# Reshaping a minibinder for a Rhodococcus DUF4913 protein

The target was a DUF4913 domain-containing protein from an unclassified Rhodococcus: MTDDFEPTVDGDAIDITGQWDDPEAVDEVEPERRFPDLETFVTDFFARVVNRHLSDRPGDGLTWDPRWWRHREVRERLRALWDAYEGALAASTEDPSAMSRWWLTDLDGHLKVLLDGRHGPMSHTDPDGSWTGHPALRTVPVPDGVDLDDE

The starting design was a 91-residue minibinder: SKKERRMIAAALESFRIIYRFNYEYYKENIEKDPNFEIPSREELFAIFTDQKEALLLGMGLENNEKAIKLLDELVEEYTKELLEELEKVKQ

The two are predicted to dock like this:
Amino acid sequence: MTDDFEPTVDGDAIDITGQWDDPEAVDEVEPERRFPDLETFVTDFFARVVNRHLSDRPGDGLTWDPRWWRHREVRERLRALWDAYEGALAASTEDPSAMSRWWLTDLDGHLKVLLDGRHGPMSHTDPDGSWTGHPALRTVPVPDGVDLDDE
Amino acid sequence: SKKERRMIAAALESFRIIYRFNYEYYKENIEKDPNFEIPSREELFAIFTDQKEALLLGMGLENNEKAIKLLDELVEEYTKELLEELEKVKQ
């Protein structure tokens, strides 16, 4: 009876899709993100709604590099903002204050670091775009005898 | 629906925060540069209109007639309000 088998619970379907018939998860469809990637979040929303007084002088006040993607920390902080934005947007159908917390907590917290022209990841940006960013932090290997989980 | 009302409420609050961003930006420029000119009504209207469109896009409300109408009304109100507040700062 080779044709009686329904392969719906074949491990391939479960592993490949990452979806399964868990009753607690059955009614949850992950909402499609409003912005499909980081670039569209930054260019179509973030840059259009953020308005800060930027300094003309490198190393002073607030700064923004139009080539933001050059800076690893900037990309990761903007990704965190994008992820948090999508979470707040999804929560807004149940809690309209979720978006306010995104503005006042997530956005403001990251902007304080991102735009810091003295100490931030884009500090001392040259207006002509010739500056290539700050180098990654140097590290040395952790010796085998050091236990990072020791309390 | 309840979900729609909540999303619209979130958009209105977001636009209020955007207003405060604009106010702080222009206030700082006026205070730091005595030659800074307050933008015209037409310039502020264009800025708020673009920010409204970005917000509607960001919240998936770009085709929601109620949200559009409410934010259009806020663009008119905020343009007028911001001009009035910036004149006070300049005084």

The target's site had a hydrophobic middle, including Phe45, Val49, Trp103 and Leu107. The binder's first helix ran from target Thr93 and Pro96, across Trp103, to His53, while its second helix lay by target Arg34, Arg48 and Tyr85. Every structure here came from a model, and every effect on binding was predicted from those structures rather than measured.

## Round 1

The binder received phenylalanine in place of Lys3, valine in place of Ile17, leucine in place of Glu53 and methionine in place of Leu55. The predicted effect was strongly negative, and no reliable binding pose emerged. Ile17 had rested on target Ser100, Trp103 and Leu104, so shortening it may have contributed.

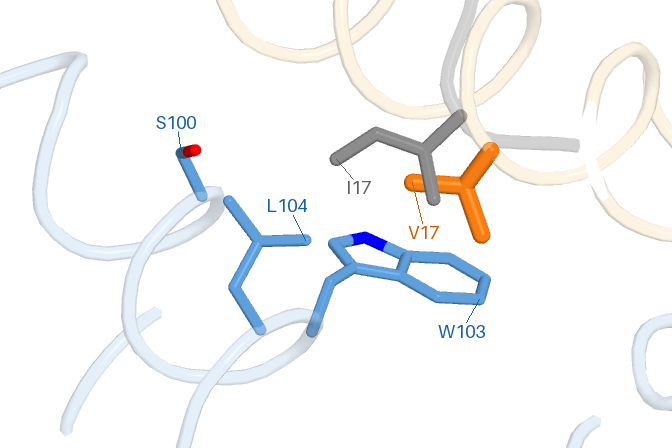
Valine in place of Ile17, overlaid on the earlier pose, with the old side chain gray, the new one orange and target Ser100, Trp103 and Leu104 blue. In every panel, a dashed line is a polar contact in that particular model; only those that persist from model to model count as bonds in the text.

## Round 2

Next came glutamine in place of Lys3, lysine in place of Arg6, valine in place of Ile17 and arginine in place of Glu28. This variant was predicted to bind more weakly. Lys6 lacked the salt bridge to target Glu94, Val17 reached only target Trp103, and Arg28 lost touch with target His53. Any of these losses could have mattered.

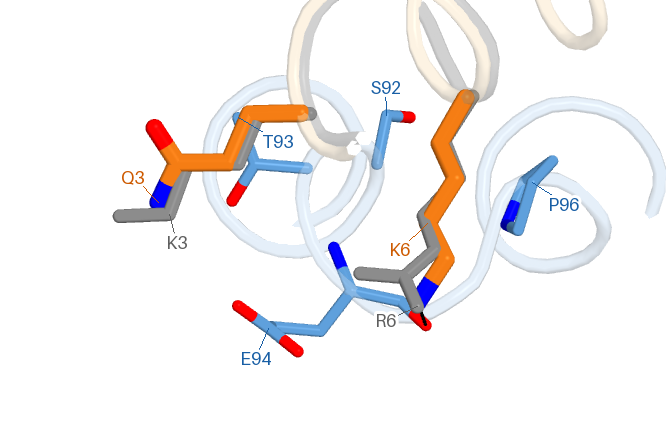
Lysine in place of Arg6 and glutamine in place of Lys3, near target Thr93 and Glu94.

## Round 3

Isoleucine in place of Leu55, with asparagine in place of Gly58, was predicted to be highly deleterious. The binder could not be placed with confidence. Gly58 had hydrogen-bonded through its backbone to target Tyr85, a close approach that perhaps left little room for a side chain.

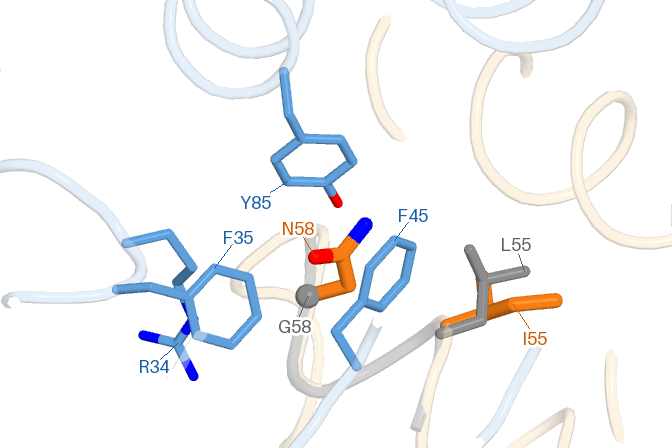
Asparagine in place of Gly58 and isoleucine in place of Leu55, overlaid near target Phe45 and Tyr85.

## Round 4

This round put tyrosine in place of Phe21, phenylalanine in place of Glu53, arginine in place of Leu55 and methionine in place of Leu57. Predicted binding was far weaker, with no dependable pose. Phe21 had lain against target Trp103 and Leu107, and Leu55 had grazed target Phe45, so added polarity may have suited neither spot.

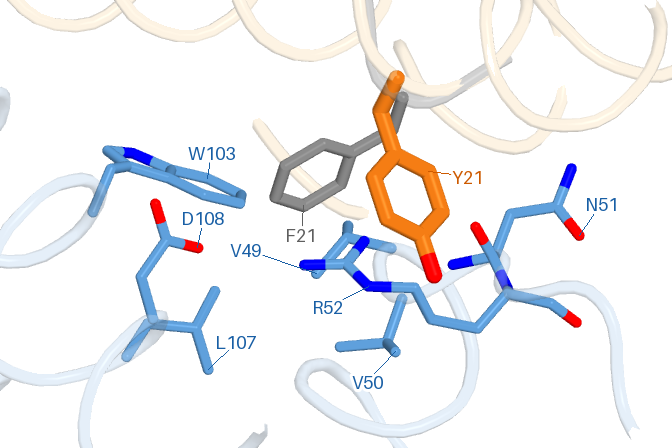
Tyrosine in place of Phe21, overlaid near target Trp103 and Leu107.

## Round 5

The first helix took glutamate in place of Met7, valine in place of Ile17, tyrosine in place of Ile18 and leucine in place of Tyr25. The set was predicted to be severely deleterious, leaving the pose uncertain. All four original residues had supplied packing, from target Leu89 through Trp103 to His53, so no single cause stood out.

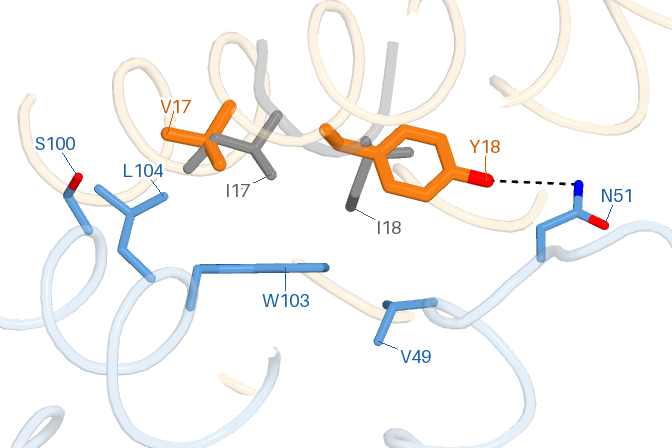
Valine in place of Ile17 and tyrosine in place of Ile18, near target Val49 and Trp103.

## Round 6

With leucine in place of Glu13, aspartate in place of Asn29, serine in place of Ala54 and proline in place of Met59, the design was predicted to bind much more weakly. No convincing complex emerged. Met59 had covered target Leu89 and Met99, and proline might have both removed that packing and distorted the helix.

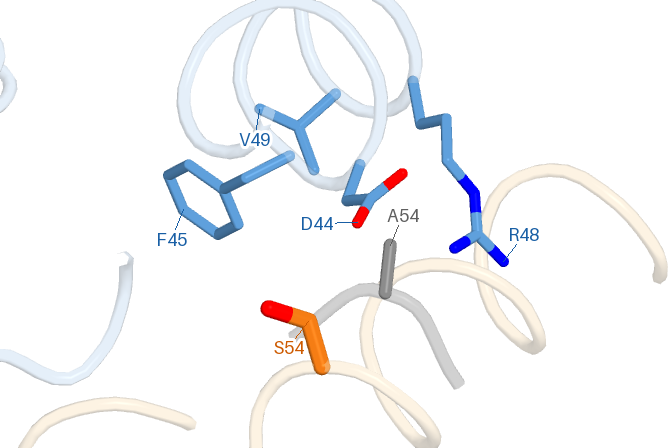
Serine in place of Ala54, overlaid near target Phe45 and Arg48.

## Round 7

Tyrosine in place of Ala54, on its own, had a negative predicted effect. Like alanine, it leaned on target Arg48, but binder Asp50 lost its salt bridge to that arginine. The bulky ring probably disturbed the pairing.

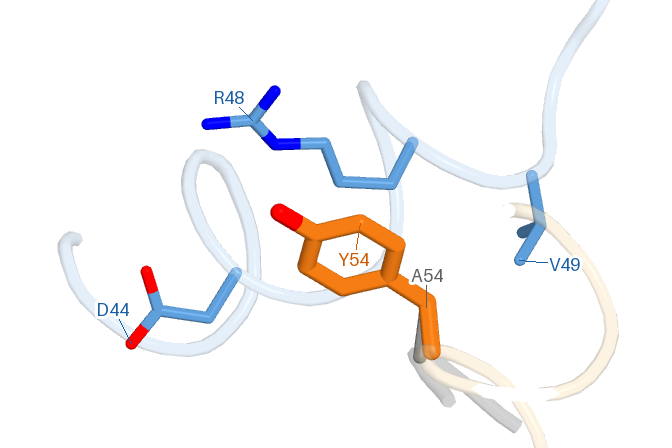
Tyrosine in place of Ala54, near target Asp44, Arg48 and Val49.

## Round 8

With serine in place of Arg6 and glutamate in place of Asn29, the design was predicted to bind more tightly and became the current lead. Ser6 gave up the salt bridge to target Glu94 and hydrogen-bonded to the target backbone at Ser92 instead of Thr93. Binder Met7 gained packing on target Thr93, as did binder Ala9 on target Pro96, while Glu29 preserved the contacts with target His53. The smaller serine may have let the helix settle closer, though neither replacement was tested alone.

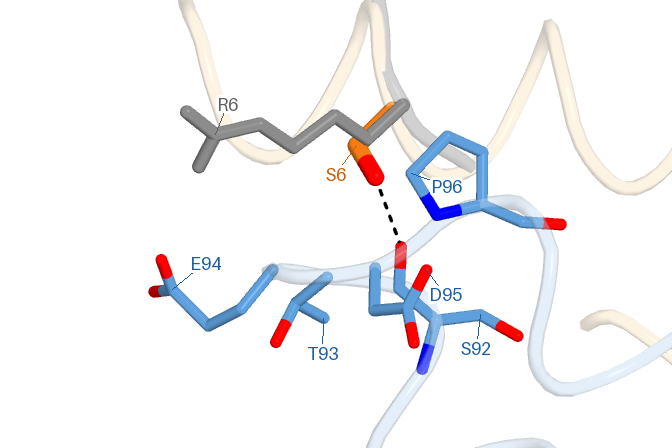
Serine in place of Arg6, near target Ser92, Thr93 and Glu94.

## Round 9

The current lead received histidine in place of Lys3, leucine in place of both Ser6 and Glu13, and lysine in place of Ala54. The predicted effect was sharply negative, with no trustworthy pose. Leucine could not reproduce serine's side-chain hydrogen bonding, and Lys54 would have brought positive charge beside target Arg48. Either might have hurt.

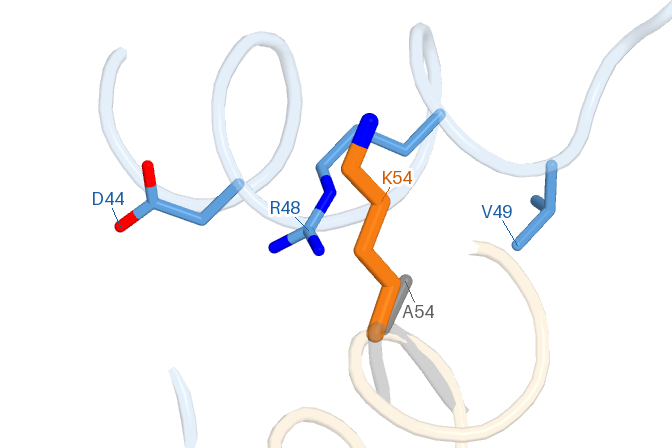
Lysine in place of Ala54, overlaid near target Asp44 and Arg48.

## Round 10

Lysine in place of Leu55 was predicted to be strongly deleterious, and this replacement alone left the pose unresolved. Leucine's glancing contact with target Phe45 hardly explained so large an effect. Perhaps a charge was poorly tolerated in these hydrophobic surroundings, or leucine supported the binder's own fold.

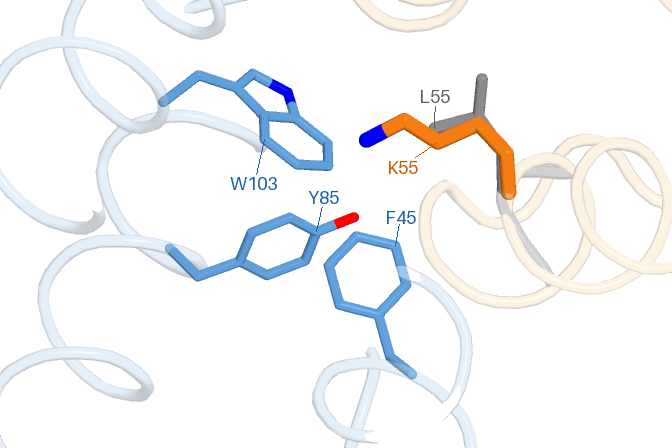
Lysine in place of Leu55, overlaid near target Phe45, Tyr85 and Trp103.

## Round 11

Glutamate in place of Asn35 was predicted to be neutral and was not kept. Neither side chain made lasting contact with the target from this loop.

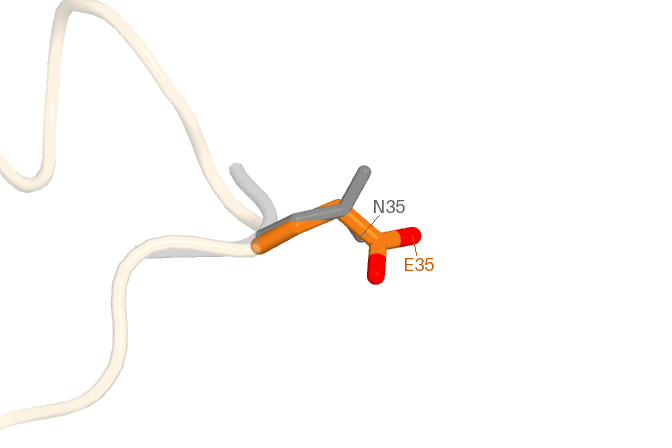
Glutamate in place of Asn35, with no target residue near enough to draw.

## Round 12

Here the replacements were lysine in place of Met7, aspartate in place of Glu13, tyrosine in place of Ser14 and proline in place of Glu29. The variant was predicted to bind far more weakly and could not be reliably positioned. Ser14 had hydrogen-bonded to target Trp103, where tyrosine may have been too large, and proline could have disrupted the helix beside target His53.

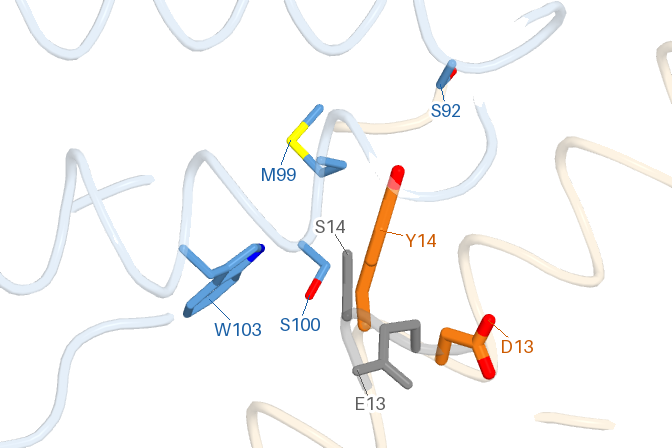
Tyrosine in place of Ser14 and aspartate in place of Glu13, near target Ser100 and Trp103.

## Round 13

This round combined serine in place of Arg20, methionine in place of Phe21, glutamine in place of Thr49 and glutamate in place of Leu57. The predicted effect was positive, and all four were carried forward. Glu57 retained the backbone hydrogen bond to target Arg34 and added a salt bridge to target Arg48. Met21 stayed on target Trp103 but traded Leu107 for Val50, and binder Leu55 settled against target Phe45. Ser20 and Gln49 had no stable target partner. The new charge pair was a plausible contributor, but was never isolated.

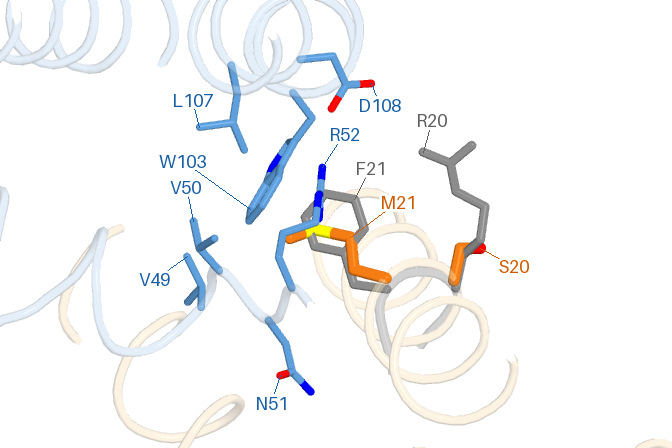
Methionine in place of Phe21 and serine in place of Arg20, near target Val50, Trp103 and Leu107.

## Round 14

Threonine in place of Glu29 left predicted binding about the same, so glutamate stayed. Threonine still touched target His53 but lost the hydrogen bond, suggesting that this bond added little.

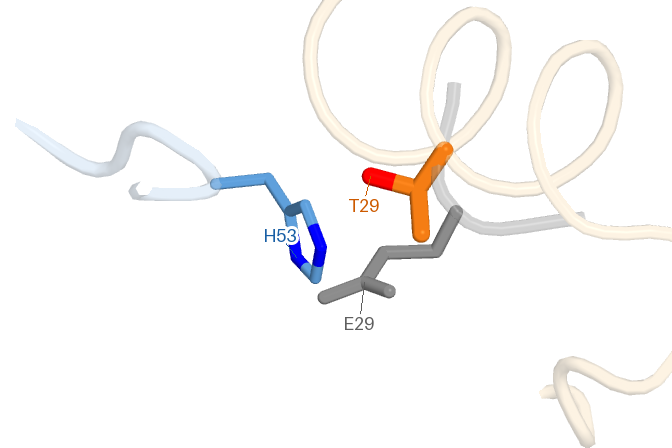
Threonine in place of Glu29, beside target His53.

## Round 15

Glycine in place of Met7 and leucine in place of Ala54 had a large negative predicted effect, with no credible pose. Glycine removed a side chain that had met target Ser92 and Thr93, and may have loosened the helix. Leucine may have crowded target Arg48, as tyrosine had seemed to.

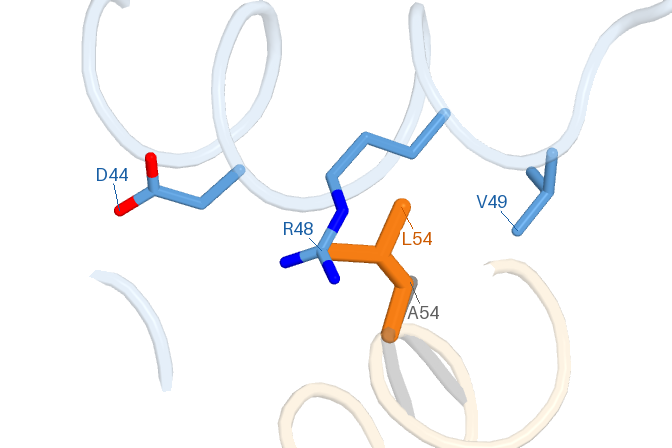
Leucine in place of Ala54, overlaid near target Asp44 and Arg48.

## Round 16

Arginine in place of Leu55, with leucine in place of Glu57, was predicted to be very deleterious, and the binding geometry was uncertain. The pair put a charge where leucine had met target Phe45 and removed an acid paired with target Arg48. The result with lysine at position 55 suggested that arginine alone might have sufficed.

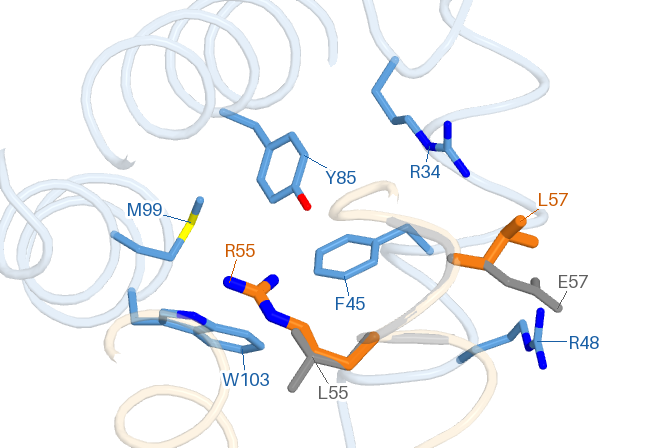
Leucine in place of Glu57 and arginine in place of Leu55, overlaid near target Arg34, Phe45 and Arg48.

## Round 17

Aspartate in place of Tyr25 was predicted to be beneficial and joined the current lead. Tyrosine had lain across target Asn51, Arg52 and His53. Aspartate kept the latter two contacts and hydrogen-bonded to both the backbone and side chain of that histidine. Binder Met21 also reached target Leu107, and binder Tyr26 met target His53. A short hydrogen-bond acceptor apparently suited this polar edge better than a broad ring.

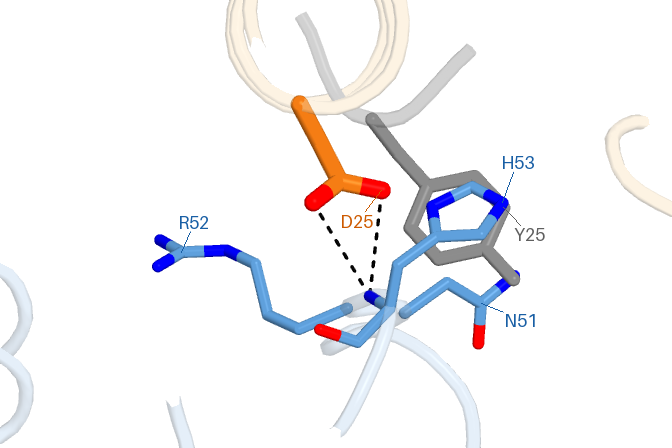
Aspartate in place of Tyr25, near target Asn51, Arg52 and His53.

## Round 18

Valine in place of Ala10 was predicted to be neutral and was not retained. It added target Ser92 and Met99 to alanine's contact with Pro96. However, binder Ala9, Ile17 and Met59 lost contact with target Pro96, Ser100 and Met99 respectively, so gains and losses may have cancelled.

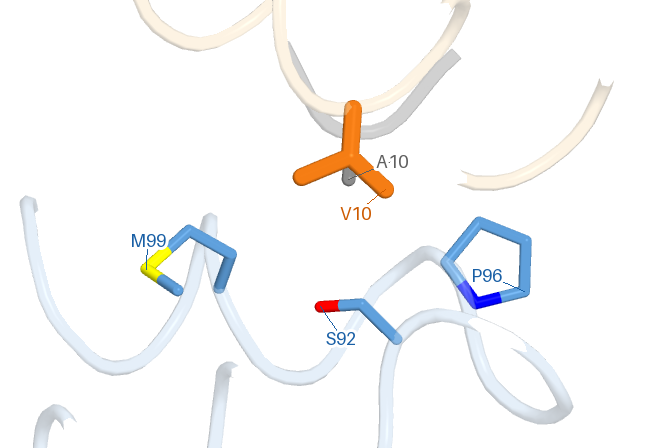
Valine in place of Ala10, near target Ser92, Pro96 and Met99.

## The final design and what the target wanted

The best design, from round 17, carried Ser6, Ser20, Met21, Asp25, Glu29, Gln49 and Glu57, and was predicted to bind far more tightly than the start.

Its sequence was: SKKERSMIAAALESFRIIYSMNYEDYKEEIEKDPNFEIPSREELFAIFQDQKEALLEGMGLENNEKAIKLLDELVEEYTKELLEELEKVKQ

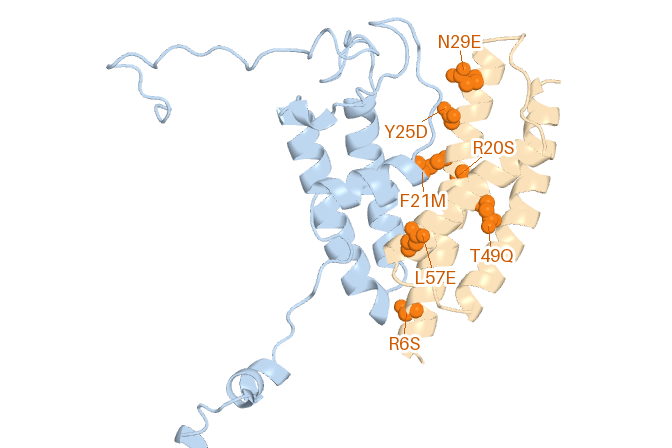
The final complex, with the target pale blue, the binder pale orange and the side chains changed from the start as orange spheres.

The predictions favored a hydrophobic center, with binder Ile17, Ile18 and Met21 around target Trp103 and a small Ser14 hydrogen-bonding to it. At one end of that helix, they favored a small polar Ser6 and the packing of Met7 against target Ser92 and Thr93. At the other, they favored the short acceptor Asp25 facing target His53, the only gain traced to a single replacement.

Along and just beyond the binder's second helix, the favored design offered Asp50, Glu53 and Glu57 to target Arg48, and Glu62 to target Arg34. Among those acids it kept Ala54 and Gly58 small, and Leu55 and Met59 hydrophobic. The clearest things to avoid were bulk at binder position 54 and positive charge at 55. Less certainly, since they came only in combinations, the predictions also disfavored shortening Ile17, losing Met7 and putting proline into either interface helix.